# Shaping a nanobody against ribosomal protein mL49

The target is large ribosomal subunit protein mL49 from *Choanephora cucurbitarum*.

Target sequence: MLRHIAQSTFQSTKRFYSTPAYTISRTTNKGLPVYSEYKNGNTRLLTIIRRIQGDSNALAKDLVNDFPEAVVQVKPTTKHVVIKGNHVNEIKEWLISKGF

Starting nanobody: QVQLQESGGGLVQPGGSLRLSCAASGTDSRLYAMGWYRQAPGKERELVASIDSYGGTGYAESVEGRFTISRDNVKNTLYLQMNSLKPEDTAMYYCRDFRHSSWGQGTQVTVSS

The predicted pose of the binder on its target:
Amino acid sequence: MLRHIAQSTFQSTKRFYSTPAYTISRTTNKGLPVYSEYKNGNTRLLTIIRRIQGDSNALAKDLVNDFPEAVVQVKPTTKHVVIKGNHVNEIKEWLISKGF
Amino acid sequence: QVQLQESGGGLVQPGGSLRLSCAASGTDSRLYAMGWYRQAPGKERELVASIDSYGGTGYAESVEGRFTISRDNVKNTLYLQMNSLKPEDTAMYYCRDFRHSSWGQGTQVTVSS
Repeated sequence: MLRHIAQSTFQSTKRFYSTPAYTISRTTNKGLPVYSEYKNGNTRLLTIIRRIQGDSNALAKDLVNDFPEAVVQVKPTTKHVVIKGNHVNEIKEWLISKGF
Repeated sequence: QVQLQESGGGLVQPGGSLRLSCAASGTDSRLYAMGWYRQAPGKERELVASIDSYGGTGYAESVEGRFTISRDNVKNTLYLQMNSLKPEDTAMYYCRDFRHSSWGQGTQVTVSS
């Protein structure tokens, strides 16, 4: 009985959250590097995650799992993760929940 | 639109336990990435526990080992089991759906000897 309680508590201890194949570096002002941008002559609003180290495709996959209607792209050269629409606040809070 | 309603708060002695619930309802009430926050008077709201779509969990250092986040995807209900409560845990507790900038109404937890 006590061992089952300890195992349950053990499962509730802090664990690596979506085992990070990537990290995200905060800016010098300690902000998360999530920005809105207009593209294509200001006809598209995008949310851009920058300062990604490691596997940006893993970040994009985690994002789609937690935001199933999001339209997400990884830019091939910069490896930034781009989300259609303005989701800056939601993405920042989500990154905080992941430990960033 | 999702609506969140917290319940299960109350007055408890130090060392006691409470289980908070957060019922989701509305047009898209399925649970994906969710979190519990708390706010003590005069302090900023802080994240205390989170759960993602995979069931992966995270905890603030101050509650690790004492609090357990879980969910019931059939009932669309998020839970926070709080054990070994301390006076420092006194706060308004809120659940949050990370897909939207939506908050529940909050439920008060008071730990007092």

The site on the target spans two helical stretches, D62 to D66 and E90 to K98, with adjoining loop residues including F67 and P68. Numbering is sequential along each chain, with no antibody scheme applied. All structures and binding effects here are computed, not measured.

Each step makes one or more swaps in the running best, and they carry forward only if the prediction improves.

## The CDR2 edge and CDR3

What happens with G58N, where the binder's glycine only grazes target Y17? The swap is expected to enhance affinity and joins the running best. N58 hydrogen-bonds to the backbone of target S97 and rests against target F10. The binder shifts, and its R96 loses a salt bridge to target E93, but the new contacts probably outweigh that loss.

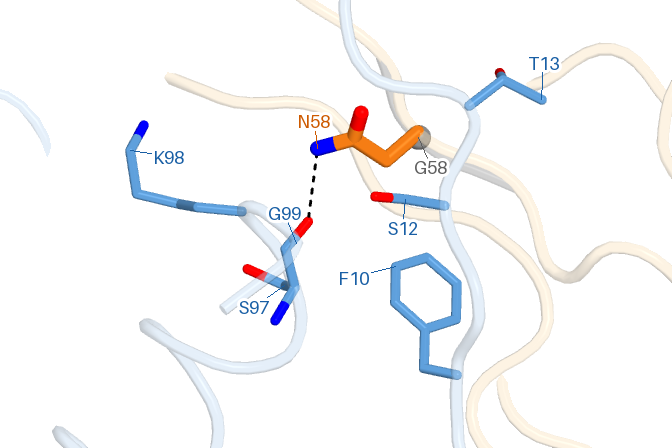
G58N near target F10, S97 and K98, with the old binder laid onto the new pose, the old residue gray, the new one orange and the target blue. The close-ups each come from a single predicted structure, whose polar contacts are dashed; the text follows the consensus of the predictions, so the two can differ.

How does R99Y fare, replacing a CDR3 arginine that lies against target F67? It is expected to reduce affinity sharply and is dropped. The variant cannot be placed reliably on the target, so its contacts offer no explanation.

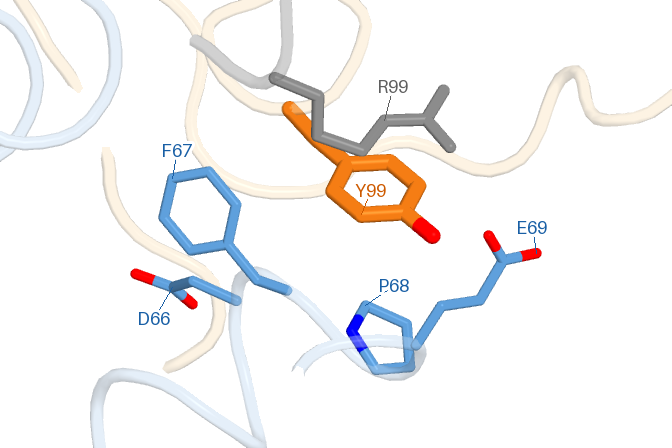
R99Y beside target D66, F67, P68 and E69.

What if R99Y comes with Y54G and F98Y? Binder Y54 touches and hydrogen-bonds to target N65, while F98 meets target E93 and S97, and R99 meets target F67. The trio is expected to enhance affinity greatly, so the running best now carries G54, N58, Y98 and Y99.

G54 makes no lasting contact, Y98 keeps the same partners, and Y99 covers target F67 and P68. In the shifted pose, binder A33 gains a backbone hydrogen bond to target D66 and binder D28 leaves the like charge of target E69, though binder Y37 and S101 lose hydrogen bonds. Since R99Y alone fares badly, the ring may need one or both companion swaps to settle here.

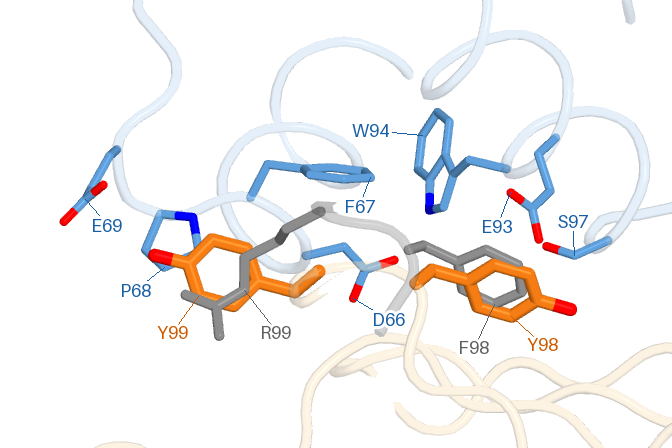
F98Y and R99Y among target F67, P68, E93 and S97.

## Around target D66 and K98

What does A33E do to that CDR1 alanine, nestled against target D66? A large reduction in affinity is expected. No dependable pose emerges; glutamate plausibly crowds the spot and repels the aspartate.

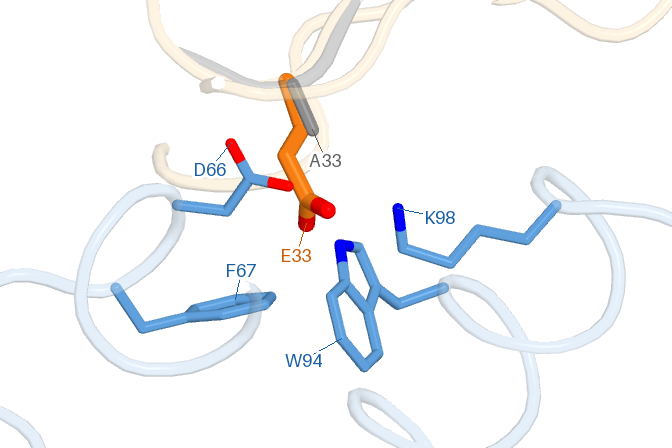
A33E laid onto the earlier pose, near target D66, F67, W94 and K98.

What follows from N58T, Y98F and Y99R? Binder N58 contacts target S97 and K98, Y98 target E93 and S97, and Y99 target F67 and P68. Together the swaps are expected to reduce affinity strongly. T58 keeps the hydrogen bond and F98 adds target W94, but contacts with target K98 and P68 disappear, as does the backbone bond from binder A33. Any of these losses could contribute.

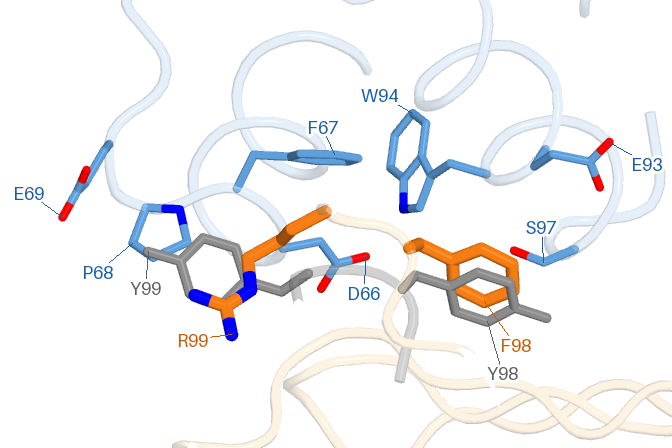
Y98F and Y99R with target F67, P68, E93 and W94.

How about Y32N, D52E and N58S? Binder Y32 leans on target D66 and P68, D52 forms a salt bridge with target K98, and N58 bonds to target S97. This step is expected to reduce affinity markedly. The pose is uncertain, and losing the ring at position 32 is only one possible cause.

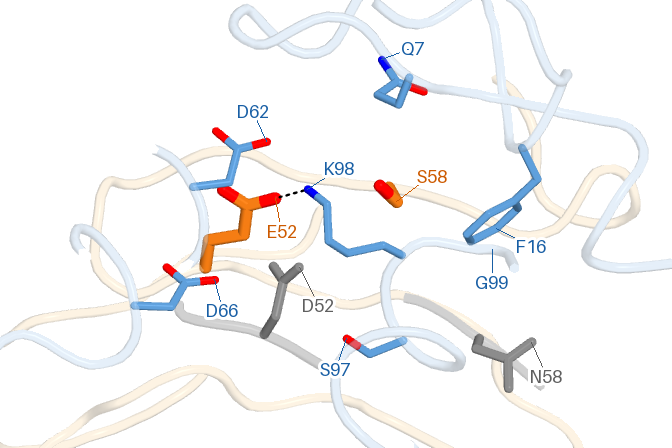
D52E and N58S near target D62, D66, S97 and K98.

## The rings beside target P68

What comes of Y32H, Y98L and Y99R, replacing the two binder tyrosines beside target P68 and the one over target E93 and S97? Affinity is expected to be much reduced. With no trustworthy pose, the loss of broad aromatic surfaces remains a guess at the cause.

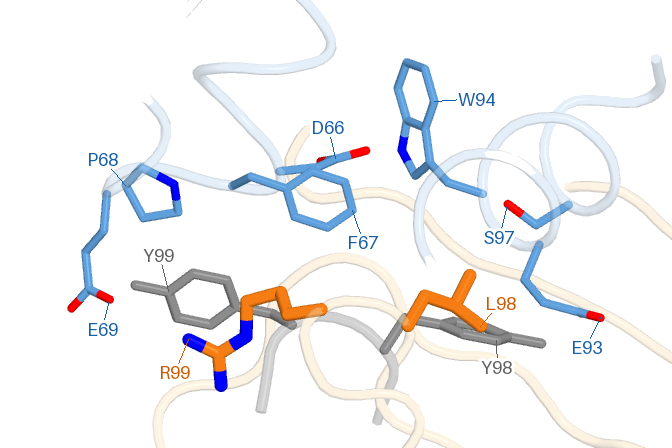
Y98L and Y99R near target F67, P68, E93 and S97.

And Y32F, N58T and Y99R, which change both binder rings at target P68 and the asparagine at target S97 and K98? These are expected to reduce affinity steeply. F32 retains the tyrosine's contacts, but T58 loses target K98, R99 only skims the surface, and binder A33 loses its backbone bond. That suggests trouble at positions 58 or 99 without clearing F32.

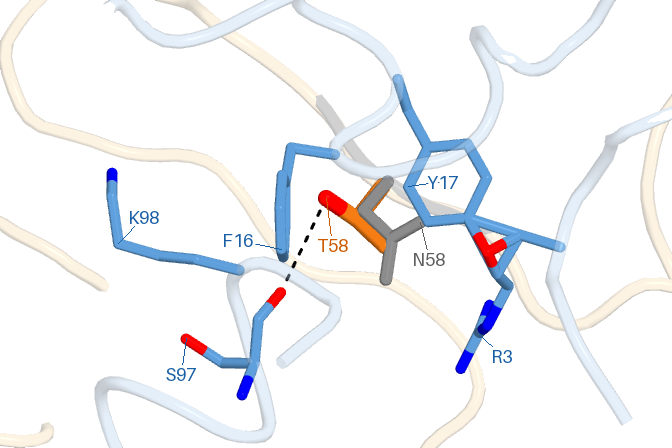
N58T near target F16, Y17, S97 and K98, with the old binder laid onto the new pose.

What does Y99A alone do, removing the ring from target F67 and P68? It is expected to reduce affinity, though not drastically. Alanine just brushes target D66 and F67, and the backbone bond from binder A33 goes. The tyrosine therefore seems both to cover the target loop and to help seat CDR1.

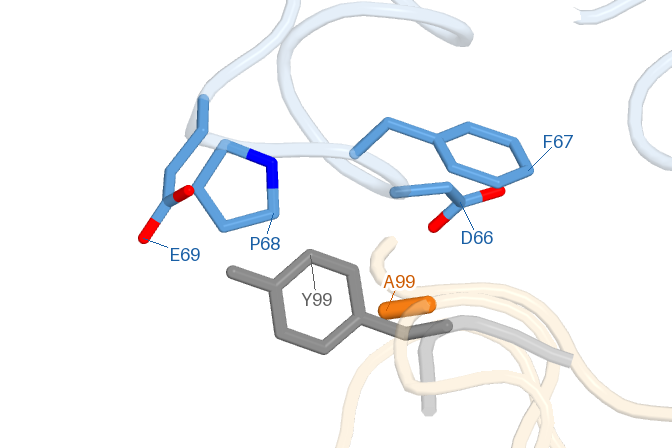
Y99A facing target D66, F67, P68 and E69.

## The polar face of CDR2

Does D52E matter, lengthening the binder acid that pairs with target K98 near target D62 and D66? The swap is expected to reduce affinity. Both the salt bridge and the like-charge neighbors remain, so the contacts do not explain the result. Perhaps the shorter chain fits better among the acids.

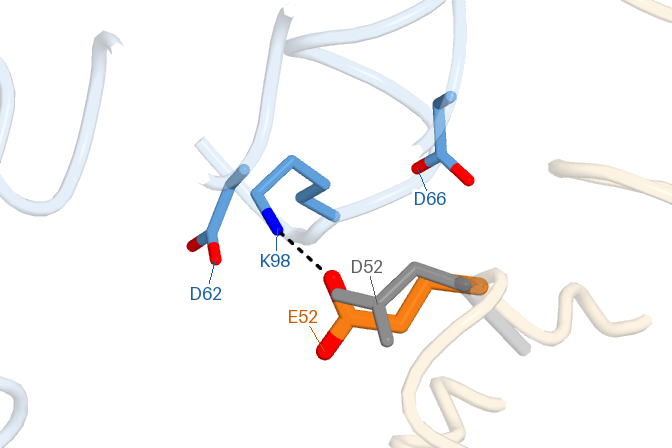
D52E among target D62, D66 and K98.

What is the effect of S53A, Y98F and S101M? Binder S53 hydrogen-bonds to target N65 and D66, Y98 lies on target E93 and S97, and S101 hardly reaches target E90. The set is expected to reduce affinity greatly, and no pose is convincing. Removing the hydroxyl of S53 is a reasonable suspect, though it is not tested alone.

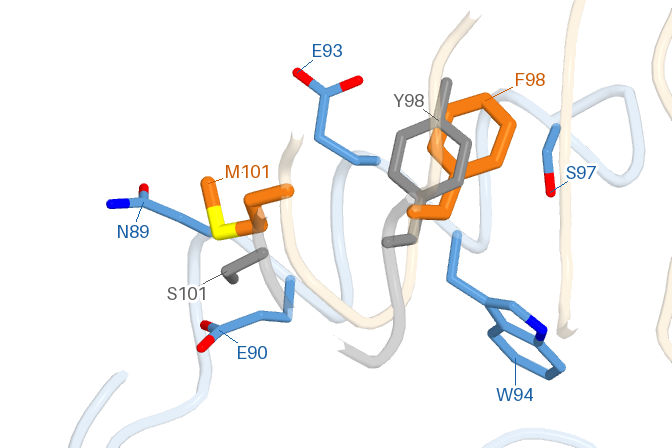
Y98F and S101M near target E90, E93, W94 and S97.

What if Y32D, S50K and N58D add charges? Binder Y32 sits on target D66 and P68, while S50 and N58 both bond to the backbone of target S97. A severe reduction in affinity is expected. The placement is unreliable, but D32 might repel target D66, and lysine might not fit the serine's space.

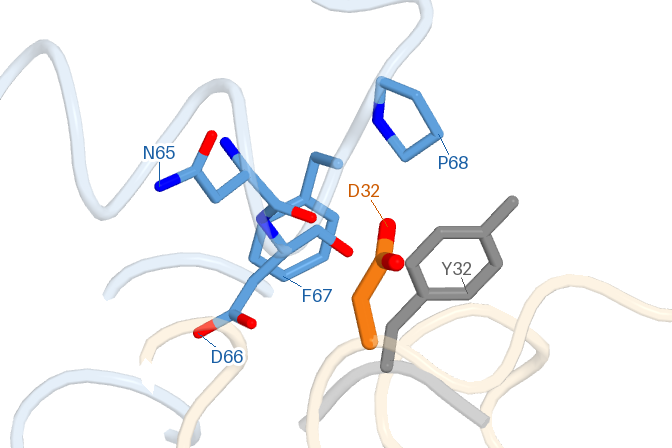
Y32D laid onto the earlier pose, beside target N65, D66, F67 and P68.

## CDR1 and its neighboring loops

How do A33G, N58T and Y99R fare, given that binder A33 meets target D66, N58 target S97 and K98, and Y99 target F67 and P68? They are expected to reduce affinity substantially. All three loops change and no clear pose results, so the cause cannot be assigned.

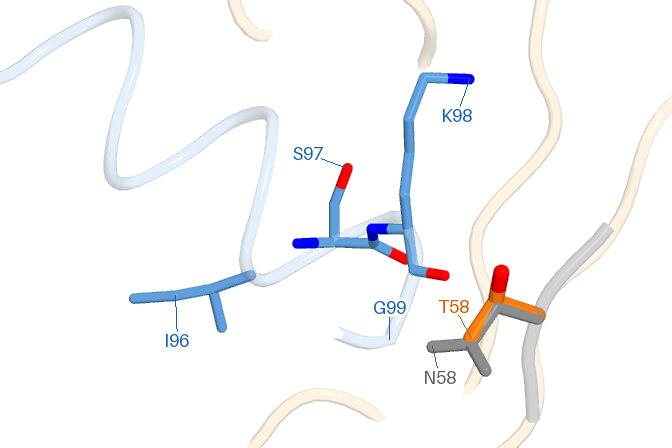
N58T laid onto the earlier pose, by target I96, S97, K98 and G99.

What about A33S, Y98F and Y99R, altering the alanine at target D66 and the tyrosines over target E93 and F67? This combination is expected to reduce affinity heavily. S33 still touches target D66 but lacks the backbone bond, F98 keeps its partners, and R99 makes only glancing contact. Binder S53 also loses its bond to target N65, suggesting that the shifted pose loosens the hold on this helix.

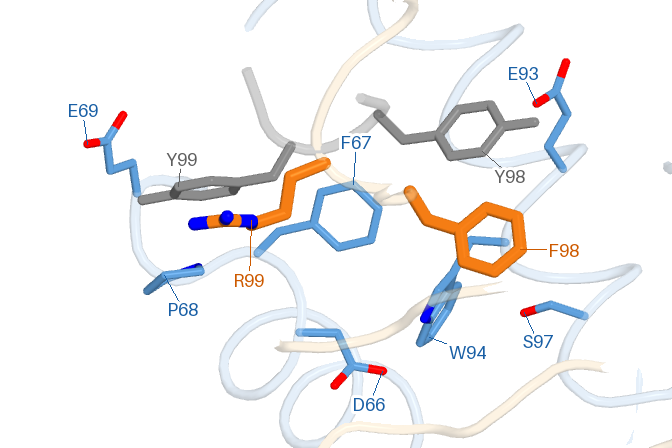
Y98F and Y99R beside target D66, F67, P68, E93 and S97.

Where do A33P, S53Q and N58T lead, replacing binder residues that hydrogen-bond to target D66, N65 and S97? They are expected to reduce affinity by a wide margin. No reliable pose is found; proline's missing backbone NH and glutamine's extra length could each disturb those bonds.

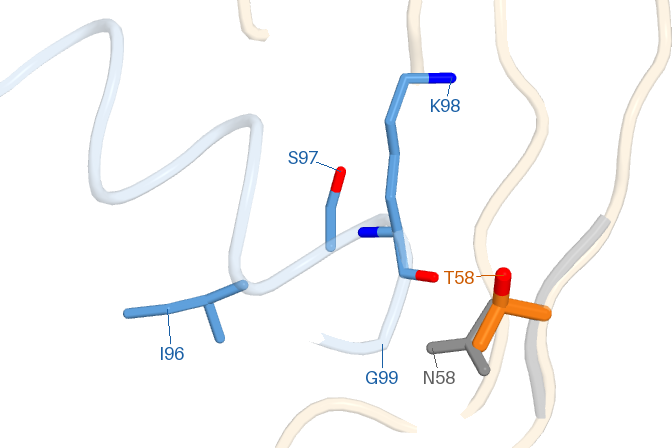
N58T on the earlier pose, with target I96, S97 and K98.

What results from G54W, N58D and R96P? Binder G54 has no steady partner, N58 contacts target S97 and K98, and R96 forms a salt bridge with target E93 in the running best. Greatly reduced affinity is expected, and the pose is unresolved. Proline cannot keep the salt bridge, although the added bulk or charge elsewhere may also matter.

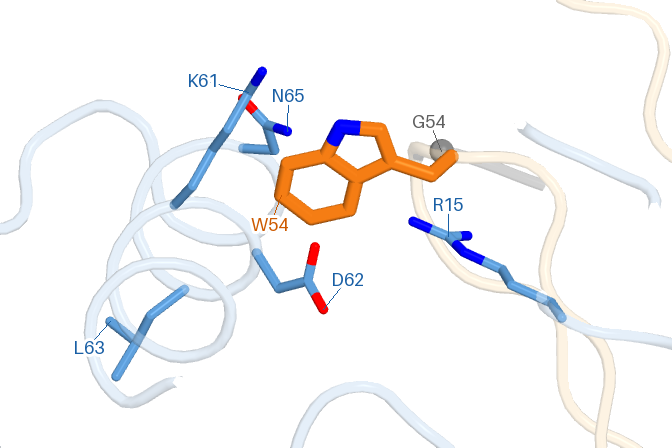
G54W laid onto the earlier pose, near target K61, D62 and N65.

## Backbone shape beside the target helices

What does A33P do by itself, where alanine touches and bonds to target D66? It is expected to reduce affinity sharply. Proline keeps the packing but cannot donate the backbone hydrogen bond, and in the shifted pose binder Y32 leaves target D66 and P68. New contacts at the other helix apparently do not compensate.

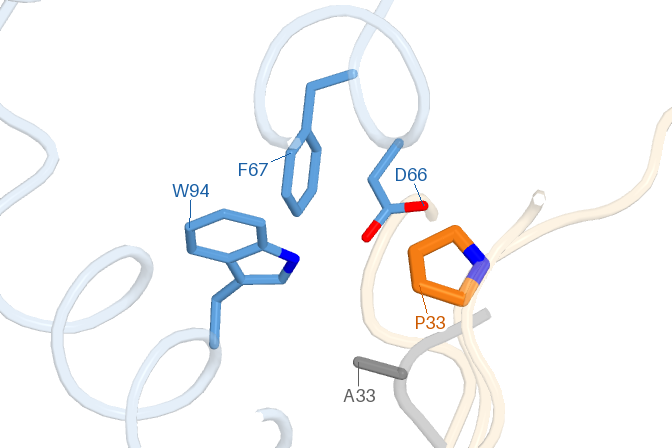
A33P with target D66, F67 and W94.

How does the design respond to S50P, at a serine that touches target S97 and bonds to its backbone? The expected reduction in affinity is large. No credible pose appears; proline removes the hydroxyl and may distort the binder's strand.

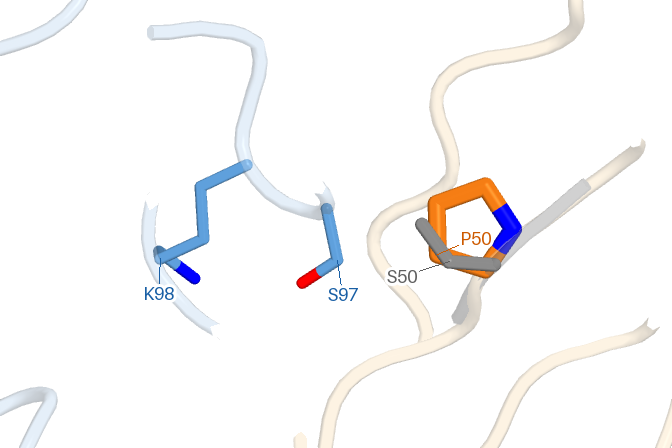
S50P next to target S97 and K98.

And Y32P, replacing the ring that rests on target D66 and P68? This is expected to reduce affinity strongly. The binder's position is uncertain, but lost aromatic surface and a bent CDR1 are both plausible reasons.

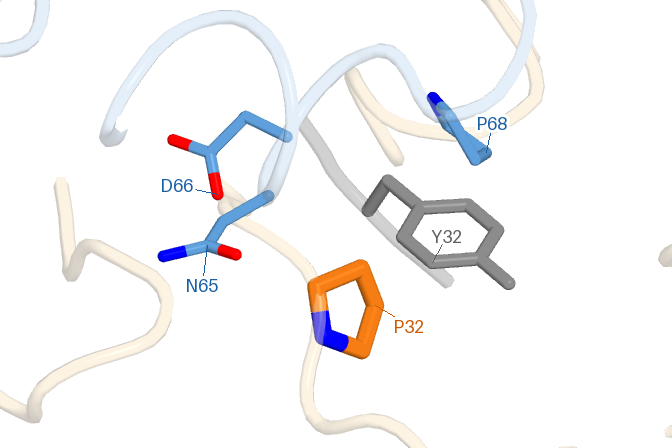
Y32P near target N65, D66 and P68.

## What this target wants from a binder

The best design overall comes from the third step. It carries Y54G, G58N, F98Y and R99Y, which together are expected to enhance affinity greatly over the start.

Final sequence: QVQLQESGGGLVQPGGSLRLSCAASGTDSRLYAMGWYRQAPGKERELVASIDSGGGTNYAESVEGRFTISRDNVKNTLYLQMNSLKPEDTAMYYCRDYYHSSWGQGTQVTVSS

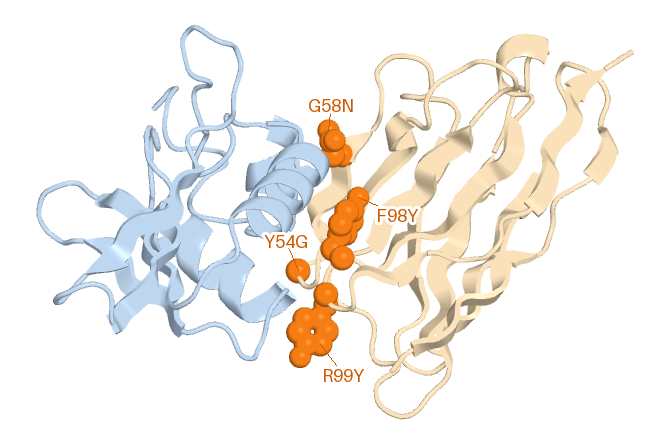
The whole final complex, with the target pale blue, the binder pale orange and side chains that differ from the start as orange spheres.

The predictions favor a binder that holds both helices with compact side chains. At target N65 and D66, that means alanine at binder position 33, with its backbone free to bond, and serine at 53. At target S97 and K98, it means serine at 50, asparagine at 58 and aspartate rather than glutamate at 52.

Larger residues complete the modelled interface: binder Y32 and Y99 flank target P68, while binder R96 and Y98 meet target E93. Tyrosine at 99 is favored in the company of binder G54 and Y98, whose separate contributions are unknown.

The predictions disfavor proline at binder positions 32, 33 and 50, glutamate at 33 beside target D66, and trimming the ring at 99 once it is seated.